Interviewer: The target is eukaryotic translation initiation factor isoform 4E-2 from Oryza sativa subsp. japonica.

Target sequence: MAEVEAAPIAAAETPEVAAAEGAAAAKAPHKLHRQWAFWYDIQSKPKPGAAWGTSLRKAYTFDTVEEFWGLYDQIFRPSKVTVNADFHLFKAGVEPKWEDPECANGGKWTVPCSRKTTLENMWLETLMALIGEQFDESEEICGVVASVRQRGDKLALWTRTASNEAVQVNIGKKWKEIVDYNDKMVYSFHDDAKREKPSRGGRYNV

Starting minibinder: SEAELLRESQELRVAVLDAIVDGRREQRRRGMSQAEYIALAARRAAEAVGDDEAARKQLRKRLALLSGRPDRDGDGELSEEELDERVRRVERR

Every structure and binding outcome discussed here is computed, not measured.

Is the V14E version of the binder better than the starting design?

Designer: No, it is predicted to be a far poorer binder. Binder V14, on helix 1, rests against target V65 and E66, and with glutamate there the binder has no reliable placement. A negative charge probably sits badly between a hydrophobic side chain and another acid.

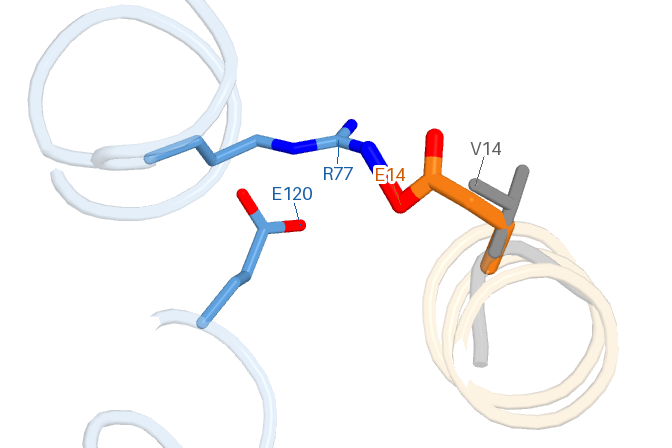
V14E near target R77 and E120, with the old binder overlaid on the new pose, the old side chain gray, the new one orange and target residues blue. Only one of the repeated predictions is pictured each time, with dashes for its possible hydrogen bonds; the text counts only contacts that most of the models share.

Interviewer: Does Y37S make this a better binder?

Designer: No, a worse one in the predictions. Binder Y37, on helix 2, hydrogen-bonds to target Q134. Serine keeps a hydroxyl but is probably too short to reach, though the mutant's pose is uncertain.

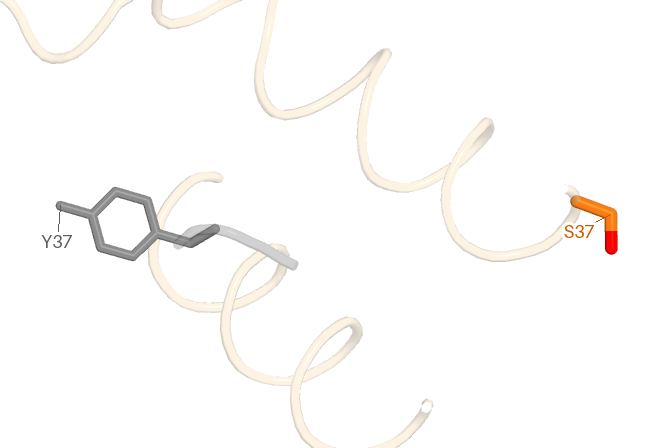
Y37S, with the old binder overlaid on the new pose.

Interviewer: Say whether Q10L/Y37F/R62L/L65F raises binding.

Designer: It doesn't; it lowers predicted binding. The binder gives up the Y37 hydroxyl and, on helix 3, the R62 charge that pairs with target E125. Its Q10 originally grazes target W69 and D73, while its L65 meets target I178. No clear pose emerges, and the edits' effects can't be separated.

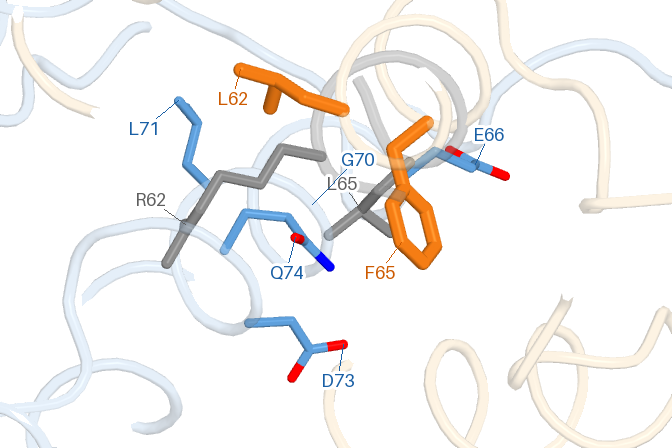
L65F and R62L in an overlay, with target E66, L71, D73 and Q74.

Interviewer: True or false: with V14E/R62K, the binder no longer binds as well as the current lead.

Designer: True, it is expected to bind far less well, with no settled pose. Lysine keeps the positive charge at binder position 62, and V14E alone already causes a large drop, so this says little about R62K.

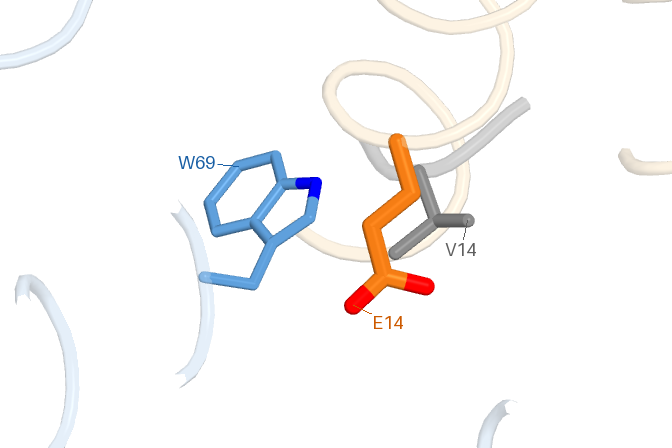
V14E in an overlay, with target W69.

Interviewer: Does the R62M mutant outperform the current lead?

Designer: No, it is predicted to underperform badly. Binder R62 forms a salt bridge with target E125 and leans on M128. Methionine can't form that bridge, which may contribute, but the pose is too uncertain to tell.

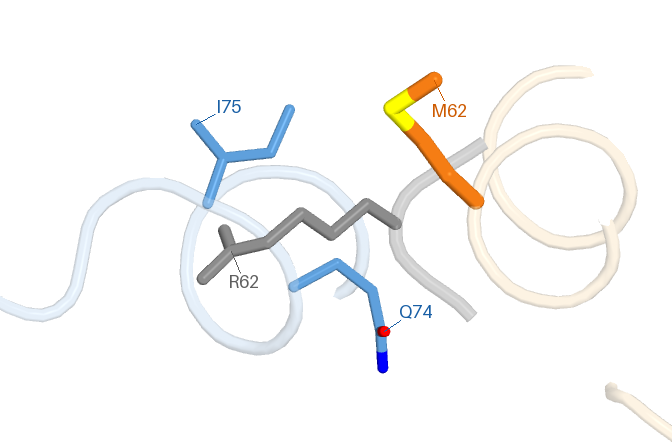
R62M in an overlay, with target Q74 and I75.

Interviewer: Is binding preserved in the R13L/V14I/L17M/R28L mutant?

Designer: No, predicted binding is reduced. Alongside V14, these binder residues line helix 1: R13 contacts target W69 and pairs with D73, L17 nestles among target V65, F68, W69, M128 and I131, and R28 hydrogen-bonds to target H33. Losing the arginines' polar contacts may matter, but there is no dependable pose and no edit is isolated.

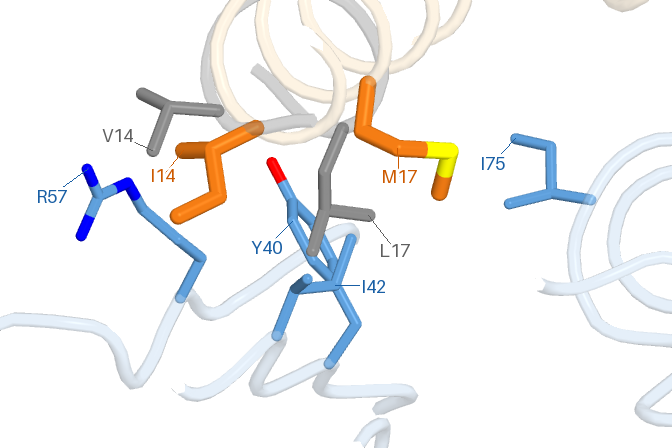
L17M and V14I in an overlay, with target Y40, I42, R57 and I75.

Interviewer: Is the Y37F/R62Q version better than the current lead?

Designer: No, it is modelled as a far poorer binder, with an unresolved placement. The edits remove the hydroxyl that meets target Q134 and the charge that meets target E125. Either loss, or the combination, could be responsible.

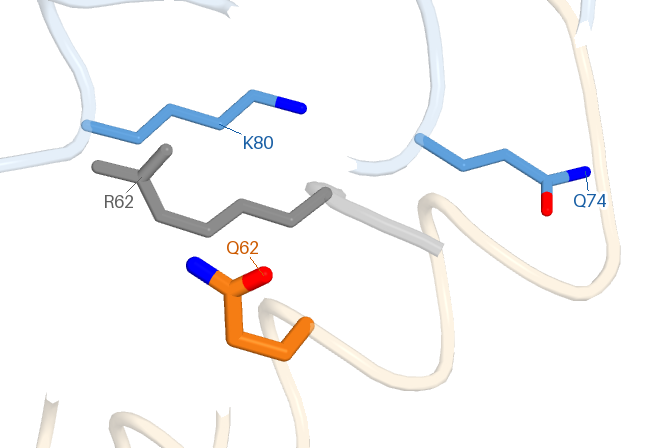
R62Q in an overlay, with target Q74 and K80.

Interviewer: Does R62W make this a better binder?

Designer: No, predicted binding is about the same, so the starting design stays. Binder W62 keeps contact with target M128 without the E125 salt bridge, so that bridge seems dispensable. Elsewhere, binder R24 loses its pairing with target D136, while binder Q10, R28 and L65 gain contacts with target D73, E133 and E125, respectively, perhaps compensating.

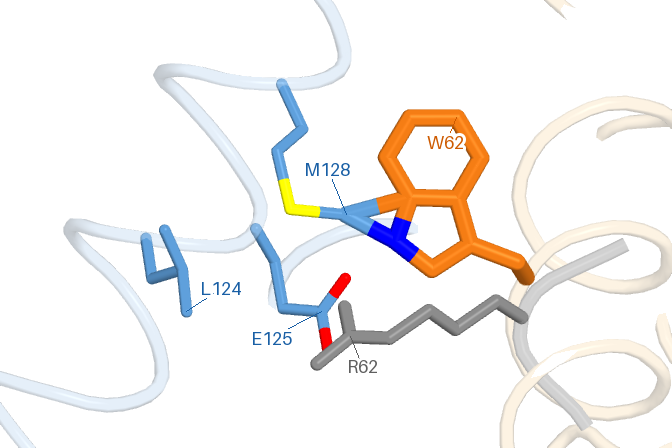
R62W with target L124, E125 and M128.

Interviewer: Say whether D18A/R62Q raises binding.

Designer: It does, by a large predicted margin, and this becomes the current lead. Binder A18, on helix 1, touches target H30 just as aspartate does, and binder Q62 replaces the salt bridge to target E125 with a hydrogen bond. Alanine may avoid the cost of partly burying a charge. R62Q fares badly alongside Y37F, but neither of the present edits appears alone, so the gain belongs to the pair.

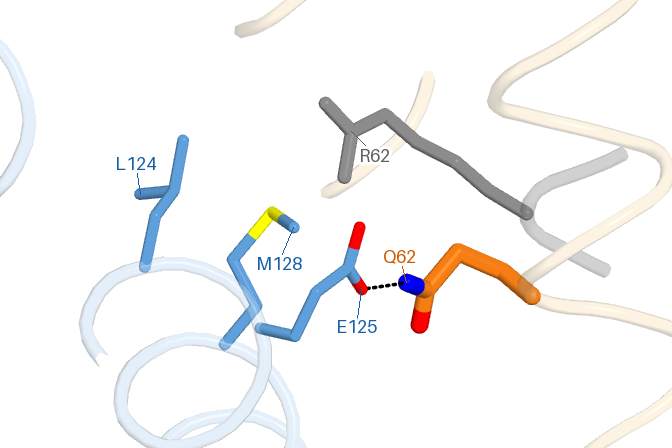
R62Q with target L124, E125 and M128.

Interviewer: True or false: with V14Q/K61F/L65F/L66S, the binder no longer binds as well as the current lead.

Designer: True, it is predicted to bind far less well. On helix 3, K61F removes a salt bridge to target E125, while binder F65 spreads over target E177, I178 and V179. Binder Q14 still meets target V65 and E66, and binder S66 still meets target Q134, adding a backbone hydrogen bond with K174. Making those two hydrophobic positions polar may be costly even though contact persists.

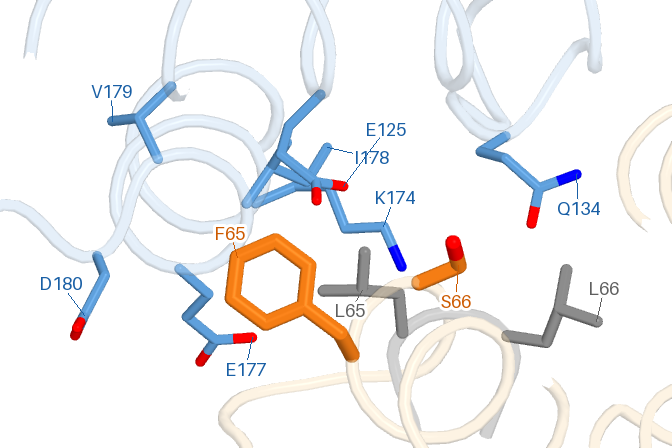
L65F and L66S with target Q134, K174, E177, I178 and V179.

Interviewer: Does L17F/I38V/P70A/V90F outperform the current lead?

Designer: Yes, it outperforms in the predictions, and all four edits carry forward. Binder F17 keeps leucine's contacts with target V65, F68, W69, M128 and I131 and also reaches G132, while binder Q62 gains contact with target M128. The binder's V38, A70 and F90 make no consistent target contact here. Fuller packing of the hydrophobic patch is plausible, although L17F isn't isolated.

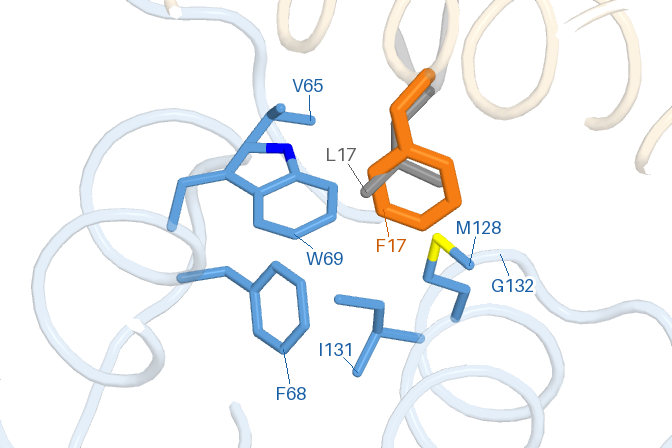
L17F with target V65, F68, W69, M128, I131 and G132.

Interviewer: Is binding preserved in the D52E mutant?

Designer: Preserved and improved, as modelled, making this the current lead. Binder position 52, on helix 3, has no stable target contact with either side chain. Elsewhere, binder R28, L65 and L66 gain packing against target E133, E125 and M128, respectively, while binder F17 loses target G132 and binder Q62 loses its hydrogen bond. The contacts don't explain how this edit helps.

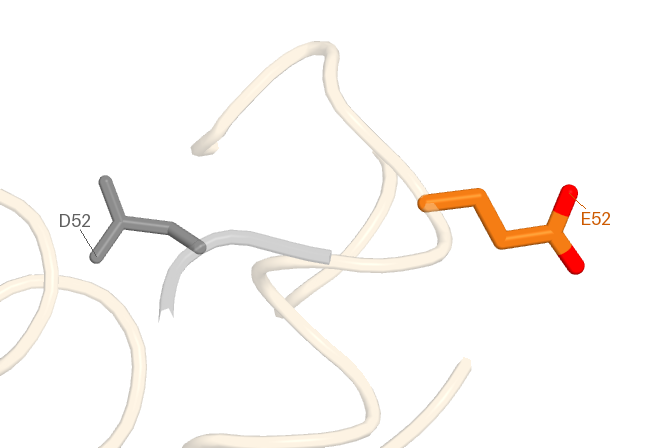
D52E, with the old binder overlaid on the new pose.

Interviewer: Is the R86N version better than the current lead?

Designer: No, they're predicted to be on par, and the edit isn't kept. Neither side chain at this helix 4 position steadily engages the target, which fits a neutral result. Binder R93 gains contact with target E177, while binder R69 loses its salt bridge to target E125.

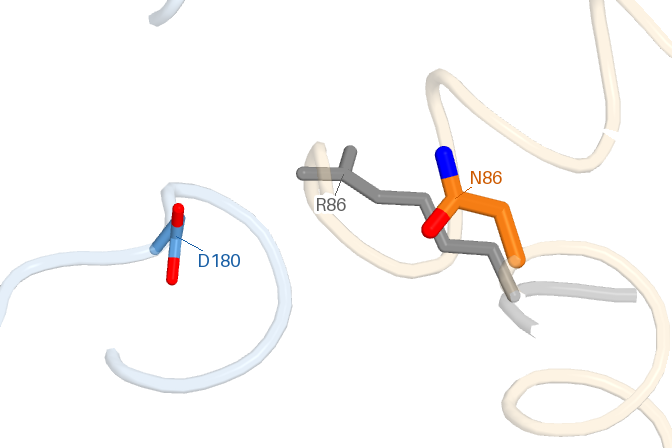
R86N with target D180.

Interviewer: Does R13D/V21Q make this a better binder?

Designer: No, a far worse one by prediction, with no trustworthy pose. Binder R13 lies against target W69 and pairs with D73, which an aspartate would probably repel. Binder V21 sits against target L32, a hydrophobic neighbor likely less suited to glutamine. Either edit could do the damage.

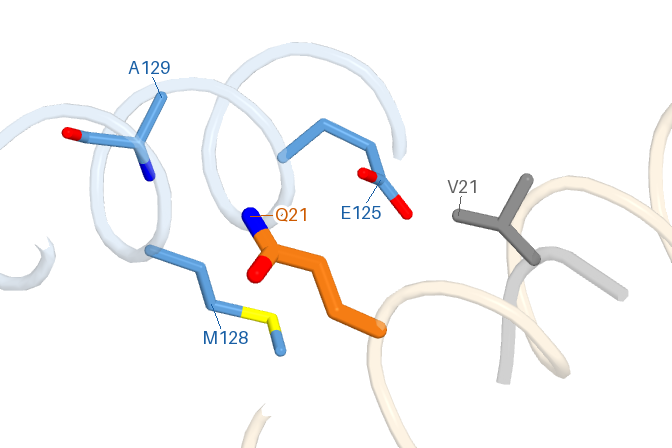
V21Q in an overlay, with target E125, M128 and A129.

Interviewer: Say whether V14E/L65F raises binding.

Designer: It doesn't; it lowers computed binding. Binder E14 loses valine's contact with target V65 and sits close to the like charge of E66, supporting the idea of repulsion. Binder position 65 shifts from target E125 to Q134, K174, E177 and I178, but that broader contact doesn't rescue the pair.

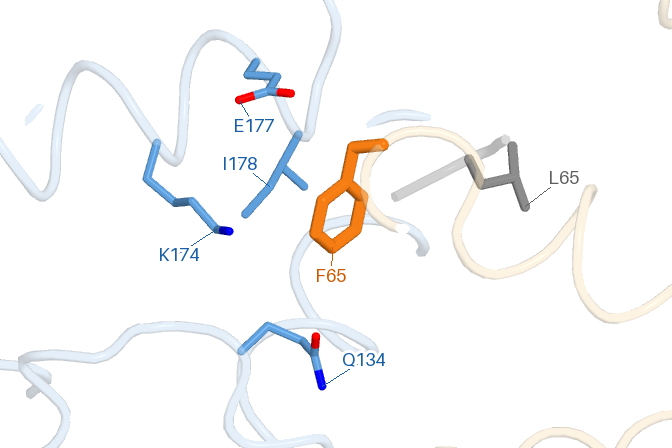
L65F in an overlay, with target Q134, K174, E177 and I178.

Interviewer: True or false: with F17W/L65N/S67H/G68K, the binder no longer binds as well as the current lead.

Designer: True, it is expected to bind far less well. In the current lead, binder F17 occupies the hydrophobic patch, binder L65 meets target E125, and binder S67 and G68 just brush target E177 and I178. Larger side chains might crowd the end of helix 3, and losing glycine might strain the loop, but the mutant's placement is too doubtful to say.

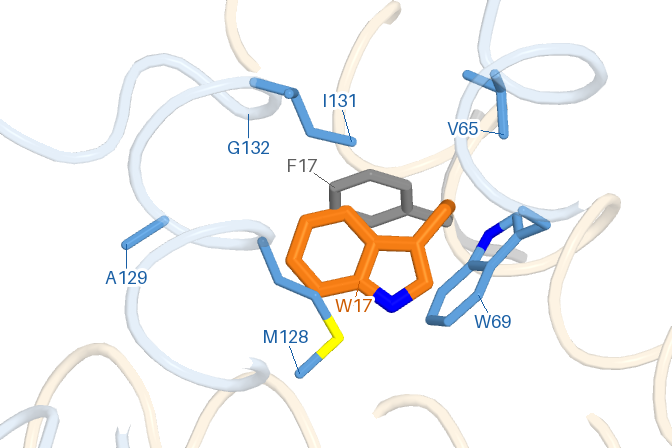
F17W with target V65, W69, M128, A129, I131 and G132.

Interviewer: Does R24Y/R25I/R69Q/G74S outperform the current lead?

Designer: No, it underperforms greatly in the predictions and finds no definite pose. Binder R24 and R69 form salt bridges with target D136 and E125, respectively, and binder R25 hydrogen-bonds to the target backbone at K31 and L32. Binder G74 has no lasting target contact. Stripping out the arginines' polar network is a likely cause.

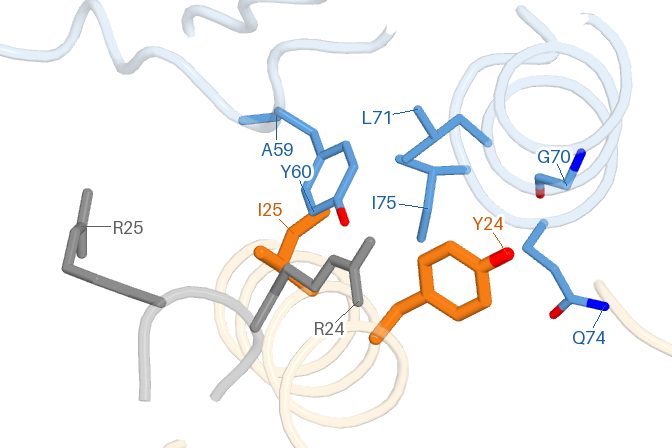
R24Y and R25I in an overlay, with target Y60, L71, Q74 and I75.

Interviewer: Is binding preserved in the Q10K/F17W/L65K/R69E mutant?

Designer: Yes, predicted binding is essentially preserved, and the current lead stays. Binder K10 gains a salt bridge to target D73, while binder E69 trades arginine's bridge to target E125 for a backbone hydrogen bond. Binder W17 keeps target W69 and M128 but loses V65 and I131, and binder position 65 moves from target E125 to M128. Gains and losses may cancel, and tryptophan seems tolerable in this company.

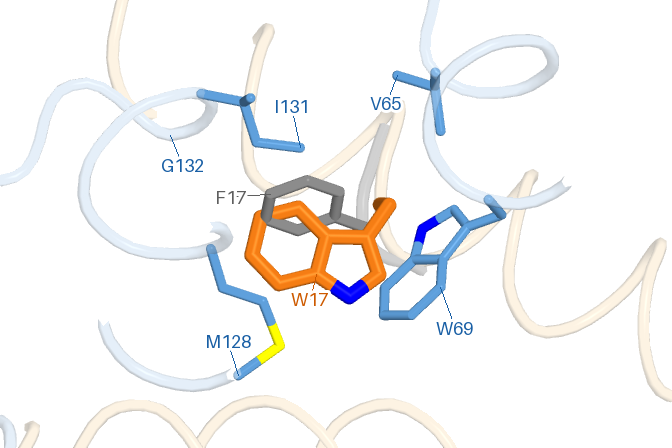
F17W with target V65, W69, M128, I131 and G132.

Interviewer: Is the V14S version better than the current lead?

Designer: No, it is predicted to be far poorer. Binder V14 touches target V65, E66 and W69, whereas serine keeps only E66, and binder R28 also loses its salt bridge to target E133. New contacts toward the target's N-terminus don't make up for it. Since serine is uncharged, position 14 appears to need hydrophobic bulk as well as freedom from repulsion.

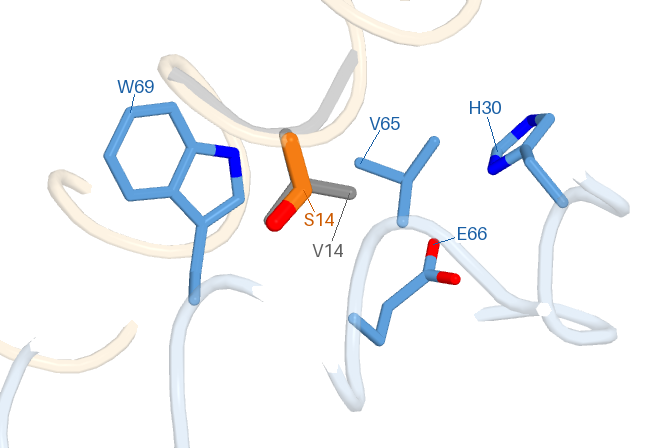
V14S with target H30, V65, E66 and W69.

Interviewer: Which design comes out best overall?

Designer: The one carrying L17F/D18A/I38V/D52E/R62Q/P70A/V90F, which is predicted to bind far better than the start and has a confidently modelled interface.

Its sequence: SEAELLRESQELRVAVFAAIVDGRREQRRRGMSQAEYVALAARRAAEAVGDEEAARKQLRKQLALLSGRADRDGDGELSEEELDERVRRFERR

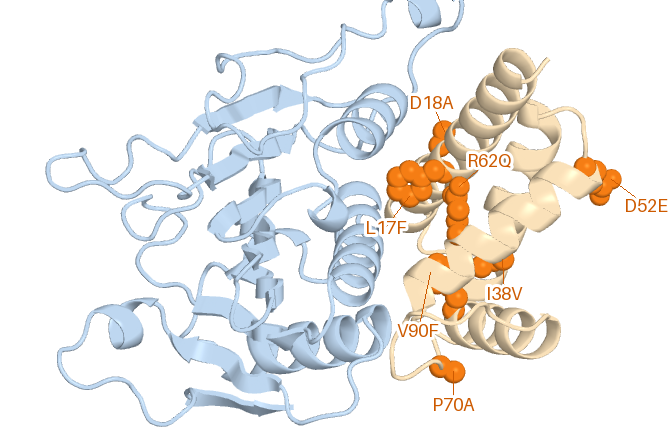
The whole final complex, with the target pale blue, the binder pale orange and side chains that differ from the start as orange spheres.

Interviewer: What does this target want from a binder?

Designer: The predictions favor a hydrophobic face on helix 1 against target V65, W69, M128 and I131, with valine at binder position 14 and a large nonpolar residue such as phenylalanine at 17. Binder A18 and V21 extend that face to target H30 and L32.

Around it, they favor positive side chains facing acids: binder R13, R24, R28 and R69 pair with target D73, D136, E133 and E125, respectively. Binder R25 holds the target backbone, and binder Y37 offers target Q134 a hydrogen bond. On helix 3, the best design keeps L65 against target E125 and L66 against target M128, A129 and Q134. What suits binder position 62 depends on the accompanying edits, and it needn't be charged.

The predictions disfavor acidic or small polar residues at binder position 14, serine at 37 and methionine at 62, each seen as a single edit. They also argue against removing or reversing the helix 1 arginines' charges, though that evidence comes only from combined edits.